The target is a GSKIP domain-containing protein from Brachycera.

Target sequence: MENNVNIHPQDEEIIDWRDEAIAIINDVKPHVSEVFISEKLESNNFHIFLNLRTLENRKCCVKVSGSGFQIAGEEYDTTDALTENPEDVFETPYALLTTISEGYVQSFASKLAERMNALA

Starting binder sequence: NKKEEKKKLKQKFLKKFAKKFAKKYLKKSKKAKSPKDLFKIFFKVFVEVFEELKKELKDESPDIIIELFEQAYEVVRRFFFPEGFLRLLLLRLR

Predicted starting complex, target first:
């Protein structure tokens, strides 16, 4: 894909939220106990839901949309914790996981250090 | 064996840089209100951490310091802004 930075208005891409979710899952998967797309909650052109369990064994359901990343529920496949407060939306999955999982931060930092060592 | 000593120096520096950068960036990026804020925080944290750790390189040549700067930047940029995620962030700036 090249690019790009060069998106024409008529060539606007439709976001396939399953593809975006898969990319996010691959980024965070090594640093959580499990993470997967919710098959019980519907995805559409505007959002998708991820279930995740942190290294601390905390479960949650995360709404992923054009607005960002928001905890939707404190259990898999739930949305009862969703709010309309924009302050509850994280710009990245990393910010969300950093807030709820100290183990995520340690694991993520160790992986980055590993990649740095490969440069020498 | 100066060549091997320089390689070990670079590896030690980059490992320390990676750990400090990741922890500081992840913490500060929690406060980002927009994708633009993420980019600003990324660059600010990169410079702060690099300058802090550069003090440990006080006797090294400018060429080594420049090489480490470029290597550190490229790794963290690709790690925190992989192509798919960067595309999503740029769409949100519209």

Every structure and effect on binding described here is a computed prediction, not a measurement.

## Round 1

Binder Q11, in helix 1, rests against target A120, and F85, in helix 4, against target T92 and Y94. What follows from Q11K with F85P?

Prediction: The modelled interface deteriorates, and the binder cannot be placed reliably. Proline may distort helix 4, though Q11K could share the blame.

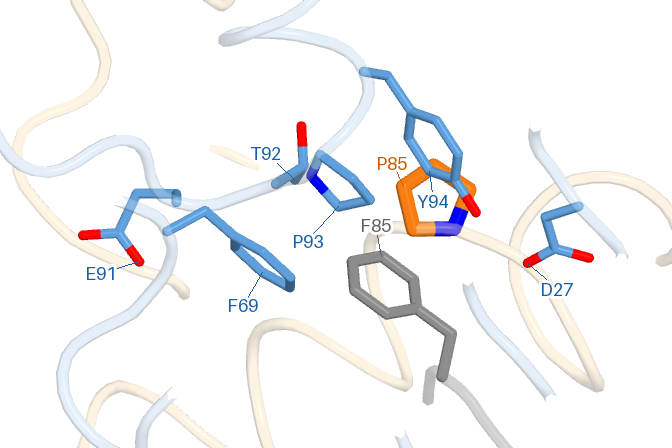
F85P, overlaid on the earlier pose, with the old side chain gray, the new one orange, and target D27, F69 and E91 to Y94 blue. Dashes in these pictures mark polar contacts in a single prediction; some don't hold up in repeat predictions, and the text doesn't count them.

## Round 2

What if F85M alone replaces that ring against target T92 and Y94?

Prediction: The modelled interface improves greatly, making this the best design so far. M85 keeps both contacts and adds target P93. A flexible hydrophobic chain probably follows this surface better than a rigid ring.

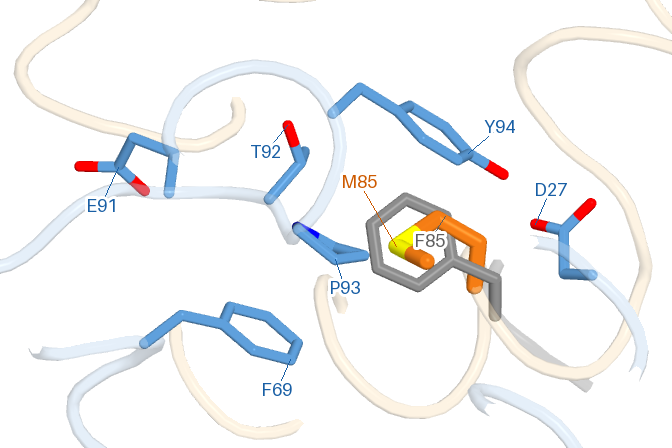
F85M beside target D27, F69 and E91 to Y94.

## Round 3

Binder P82, in the loop before helix 4, only grazes target D27 and Y94. How does P82S fare?

Prediction: The predicted effect is strongly negative, and no dependable pose emerges. Proline's rigidity may help position the neighbouring helices in this version of the binder, so it stays.

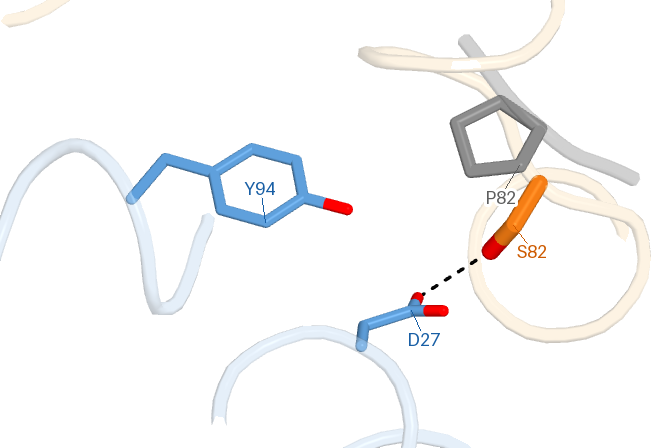
P82S near target D27 and Y94.

## Round 4

In helix 1, binder A18 nestles against target L112, A113 and M116. What happens when A18G removes its methyl group?

Prediction: The modelled interface holds about level, and alanine is retained. G18 merely brushes target L112 and M116, but binder L14 gains target L119 and binder V75 gains target R115, perhaps compensating.

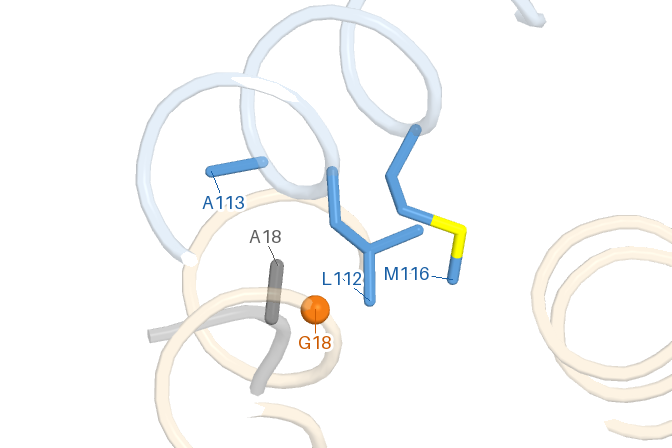
A18G facing target L112, A113 and M116.

## Round 5

Binder L26 (helix 1) lies against target T98, V105 and F108, L38 (helix 2) meets target E91 and T92, and P82 skims target D27 and Y94. What do L26K, L38I and P82L do together?

Prediction: The modelled interface deteriorates sharply, leaving the binder's placement uncertain. Putting lysine's charge on a largely hydrophobic patch is a plausible cause, but no substitution is isolated.

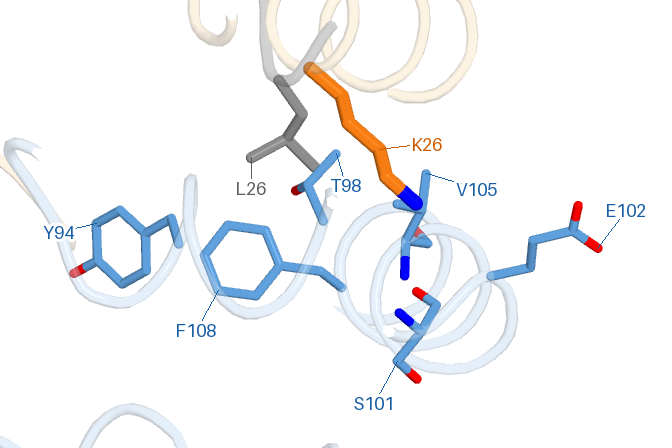
L26K, overlaid on the earlier pose, with target Y94, T98, V105 and F108.

## Round 6

Along helix 1, binder K19 touches target A113 and A22 touches target A109. How does the design respond to K19L with A22Y?

Prediction: A large negative effect is predicted. L19 has no stable partner, while Y22 hydrogen-bonds to the target's V105 backbone and contacts its V105, F108, A109 and L112. However, binder A18, L26 and K30 lose target A113, V105 and T99, respectively. The bulky ring may wedge the helices apart.

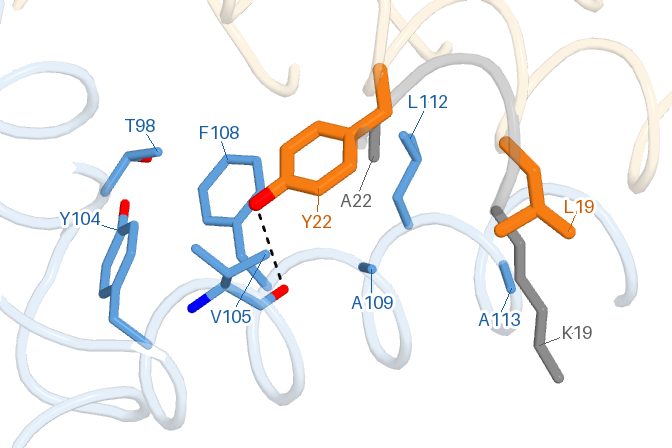
A22Y and K19L with target V105, F108, A109, L112 and A113.

## Round 7

Binder loop residue S34 shares a backbone hydrogen bond with target E91. What does S34K bring?

Prediction: The predicted effect is negative. K34 makes only glancing contact with E91, without the hydrogen bond or a salt bridge. Lysine may shift the loop here, and nearby opposite charges do not necessarily pair.

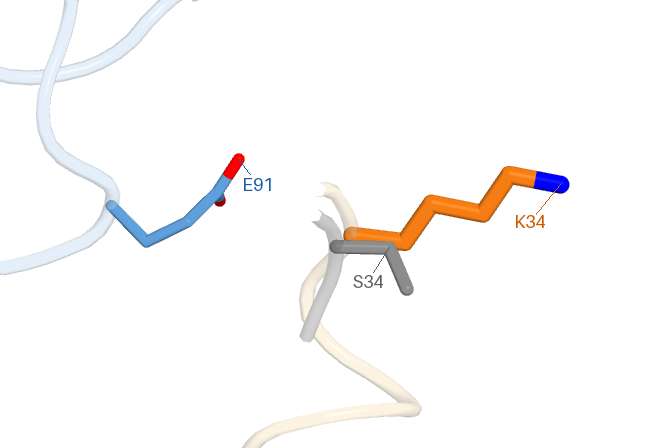
S34K next to target E91.

## Round 8

Binder K19 leans on target A113, while S29, further along helix 1, scarcely reaches target A95. What comes of K19I with S29M?

Prediction: The modelled interface improves, and both substitutions carry forward. I19 covers target A109 and A113, and M29 settles on target Y94 and A95. Binder V75 gains target R115, though F80 loses target L112. Broader hydrophobic packing probably helps, at either position or both.

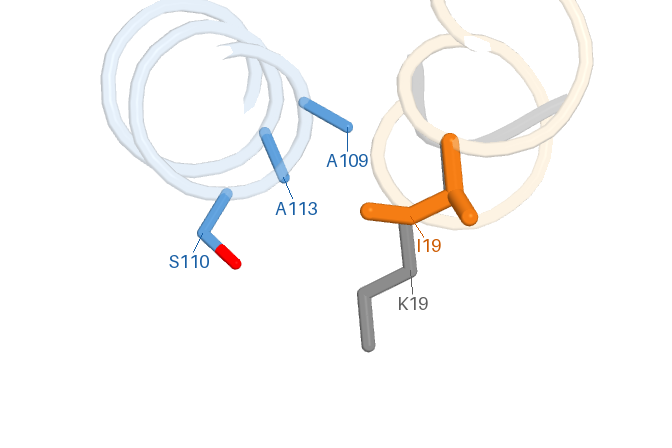
K19I beside target A109, S110 and A113.

## Round 9

Binder K44, in helix 2, has no lasting target contact, while F80, in helix 3, sits against target F108. Where do K44E and F80V lead?

Prediction: Together their predicted effect is negative. E44 remains unengaged, and V80 only brushes target Y94 and F108. Despite some gains elsewhere, binder I19 loses target A109 and A113, and K23 loses its hydrogen bond to target Q106. Valine may leave a gap that its present neighbours fill poorly.

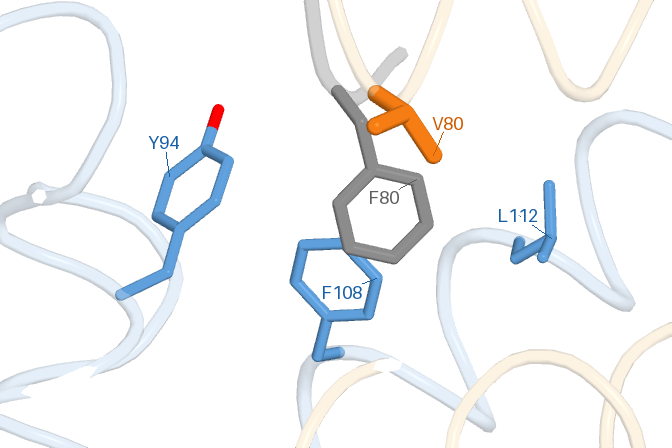
F80V with target Y94, F108 and L112.

## Round 10

Early in helix 1, binder K6 has no regular target partner and Q11 touches target A120. What about K6E with Q11K?

Prediction: The modelled interface deteriorates. E6 still finds no partner, while K11 keeps target A120 and adds N117. These contacts do not explain the decline.

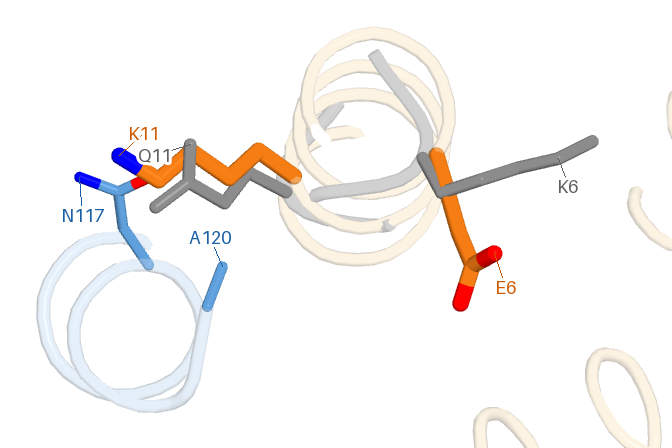
Q11K and K6E with target N117 and A120.

## Round 11

Binder L26 occupies the patch formed by target T98, V105 and F108. How does the larger, aromatic side chain of L26F fare there?

Prediction: The predicted effect is strongly negative. F26 adds target Y94 and Y104, but binder I19 loses target A109 and K23 loses its bond to target Q106. The ring probably displaces helix 1, so more local contact makes a poorer overall fit.

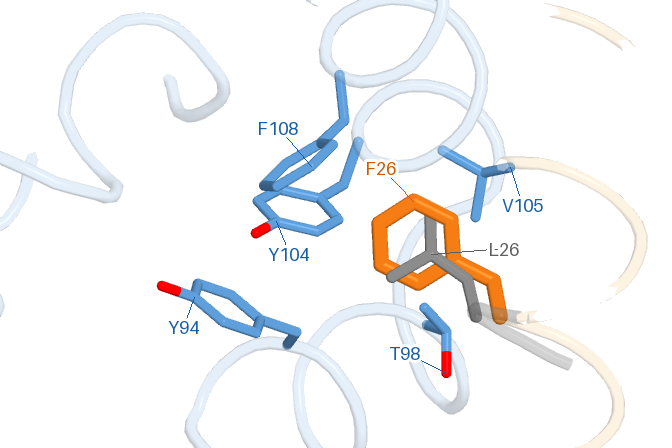
L26F among target Y94, T98, Y104, V105 and F108.

## Round 12

Binder K20, in helix 1, makes no consistent target contact, and P35, in helix 2, lightly touches target E91. What do K20E and P35V change?

Prediction: The modelled interface deteriorates badly. Both positions keep their limited roles, but binder S34 loses its backbone hydrogen bond with E91. Proline may set the shape of the adjoining loop, although K20E's charge reversal cannot be excluded.

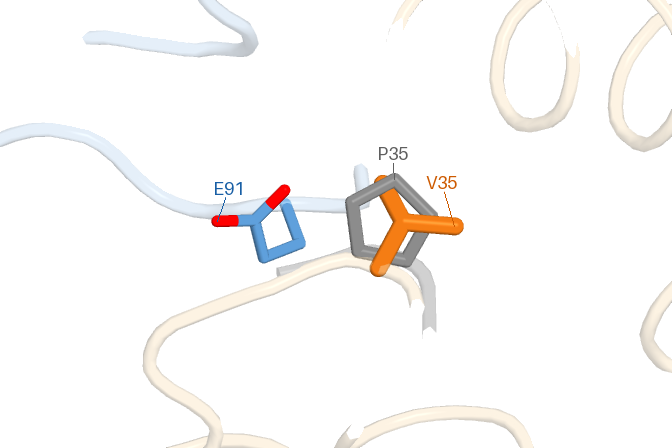
P35V near target E91.

## Round 13

Binder Y25, in helix 1, lacks a steady partner, F80 meets target F108, and P82 grazes target D27 and Y94. What happens when Y25F, F80V and P82S arrive together?

Prediction: The predicted effect is positive, and all three join the best design so far. F25 lies against target Y94 and F108, V80 forms a backbone hydrogen bond with target Y94, and S82 hydrogen-bonds to target D27. Helix 1 makes further contacts with target T92, Y104 and F108 while releasing A95 and Q106.

P82S alone, and F80V with K44E, fared poorly earlier, so context matters. Removing the tyrosine hydroxyl while shrinking position 80 may let the ring enter the hydrophobic interface and the loop resettle.

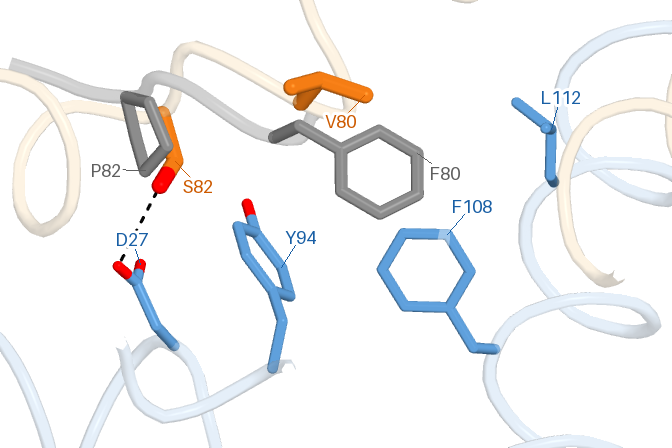
F80V and P82S with target D27, Y94, F108 and L112.

## Round 14

Binder S34 now only skims target E91. In helix 4, binder R92 forms a salt bridge with E91, rests on target G66 and S67, and hydrogen-bonds to all three backbones. What results from S34K with R92K?

Prediction: The predicted effect is roughly neutral, and neither is kept. K34 still skims E91, while K92 preserves the salt bridge and the bonds to G66 and S67. Lysine seems to cover arginine's main role, and position 34 no longer has a bond to lose.

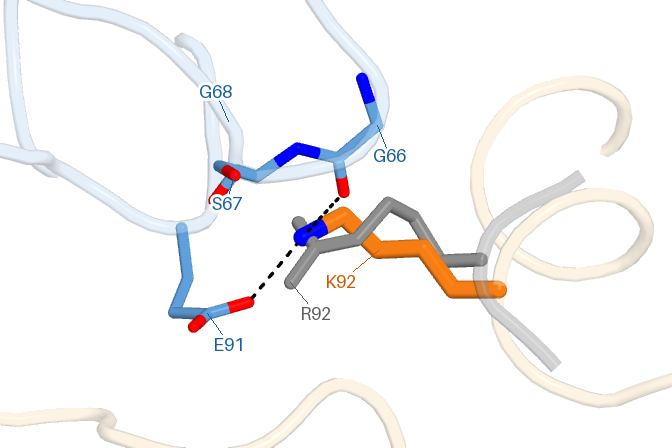
R92K beside target G66, S67, G68 and E91.

## Round 15

Binder Q11 contacts target A120, and I19 contacts target A109. How do Q11D and I19L affect the fit?

Prediction: The modelled interface deteriorates. L19 retains A109, but D11 gives up A120 and hardly reaches target N117. Aspartate, shorter and less suited to helices, is the likelier cause, though it is not tested alone.

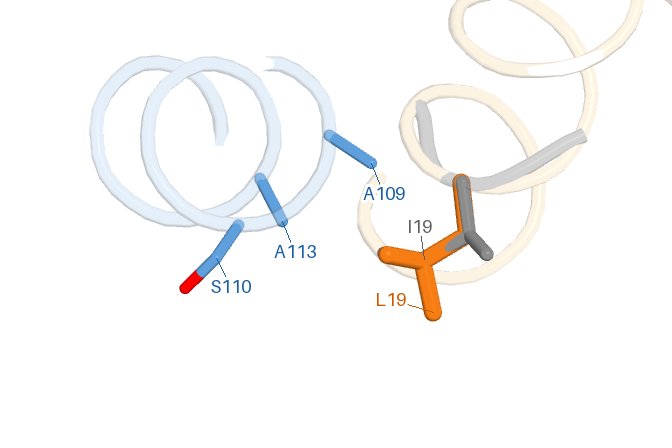
I19L facing target A109, S110 and A113.

## Round 16

Binder F79 (helix 3) lies among target F108, K111, L112 and R115. In helix 4, M85 touches target T92 and Y94 and shares a backbone hydrogen bond with D27, while L91 meets target I15, W17 and E20. What follows from F79Y, M85Y and L91K?

Prediction: A negative effect is predicted. Y79 adds a hydrogen bond to the target's F108 backbone, Y85 keeps methionine's contacts, and K91 trades target I15 for a salt bridge with E20. Meanwhile, binder F25 loses target Y94 and F108, and M29 loses Y94. The larger tyrosines may crowd out helix 1.

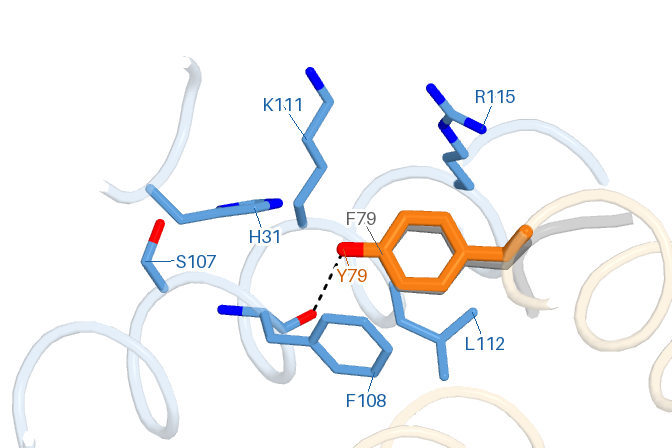
F79Y among target F108, K111, L112 and R115.

## Round 17

Binder A22 sits against target F108 and A109, and L91 against target I15, W17 and E20. What do A22G and L91R produce?

Prediction: The modelled interface improves, and both are kept. R91 retains leucine's partners and adds a salt bridge with E20. G22 lightly touches target F108, A109 and L112, binder F21 gains target L112, and K23 regains its bond to target Q106. Backbone hydrogen bonds between binder M85 and target D27, and binder R92 and target G66, disappear. Arginine plausibly supplies both packing and charge, while glycine may let helix 1 sit closer; their contributions are not separated.

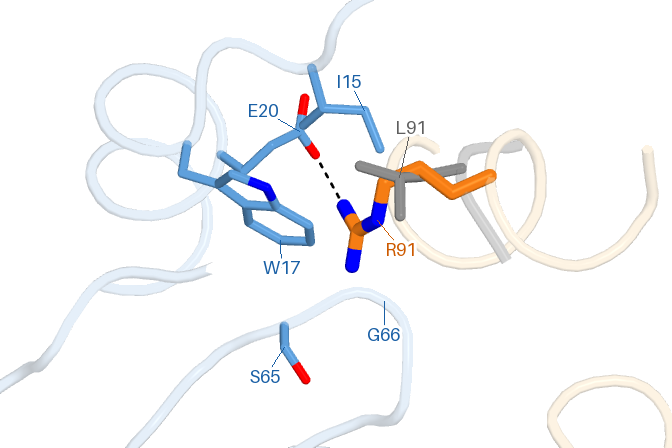
L91R with target I15, W17, E20, S65 and G66.

## Round 18

Binder S34 remains in faint contact with target E91. What does the hydrophobic substitution S34L do?

Prediction: The modelled interface is about as good as before, so serine stays. L34 makes a backbone hydrogen bond with E91 and touches target T92. Binder K33 gains target E91 and L88 gains T92, but binder M29 and M85 both lose T92, so the exchanges apparently cancel.

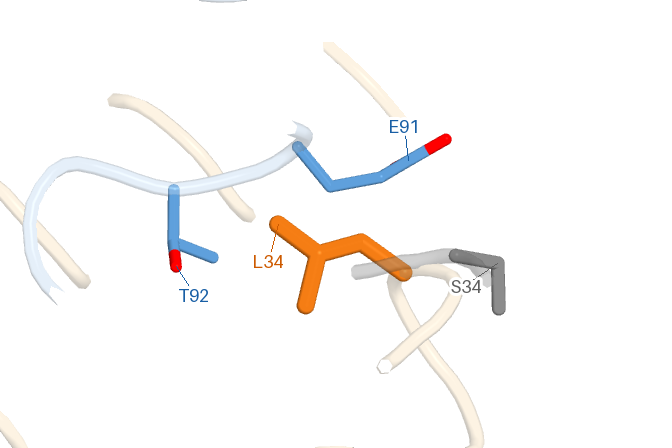
S34L beside target E91 and T92.

## What the predictions favor

The best design overall comes from round 17 and carries K19I, A22G, Y25F, S29M, F80V, P82S, F85M and L91R. Its interface is confidently modelled and greatly improved over the start.

Final binder sequence: NKKEEKKKLKQKFLKKFAIKFGKKFLKKMKKAKSPKDLFKIFFKVFVEVFEELKKELKDESPDIIIELFEQAYEVVRRFVFSEGMLRLLLRRLR

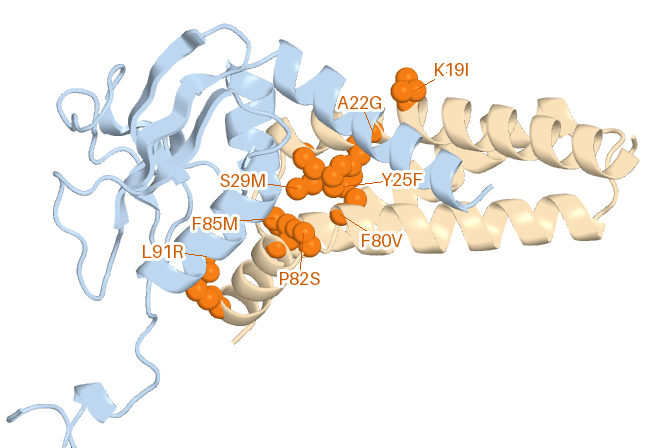
The final complex, with the target pale blue, the binder pale orange and side chains that differ from the start as orange spheres.

The predictions favor hydrophobic coverage of target Y94 and the helix bearing F108, L112 and M116. Binder L14, F17, A18, I19, F21, F25, L26 and M29 supply it from helix 1, joined by V75, V76 and F79 from helix 3. Size matters: leucine is preferred at 26, a small residue appears to suit 22, and methionine at 85 gives the only gain traced to a single substitution.

Around this core, they favor complementary polar groups: binder R87 and R91 at target E20, arginine or lysine at 92 for target E91, and binder K23 at target Q106. Binder V80 and S82 are favored only as a set with F25.

They argue against phenylalanine at binder position 26 and serine at 82 on its own. Less certainly, since these came in combinations, they also discourage lysine at 26, bulk at 22, charge at 11, proline at 85 and the loss of P35. Above all, they disfavor new contacts gained by disturbing the packing of helix 1.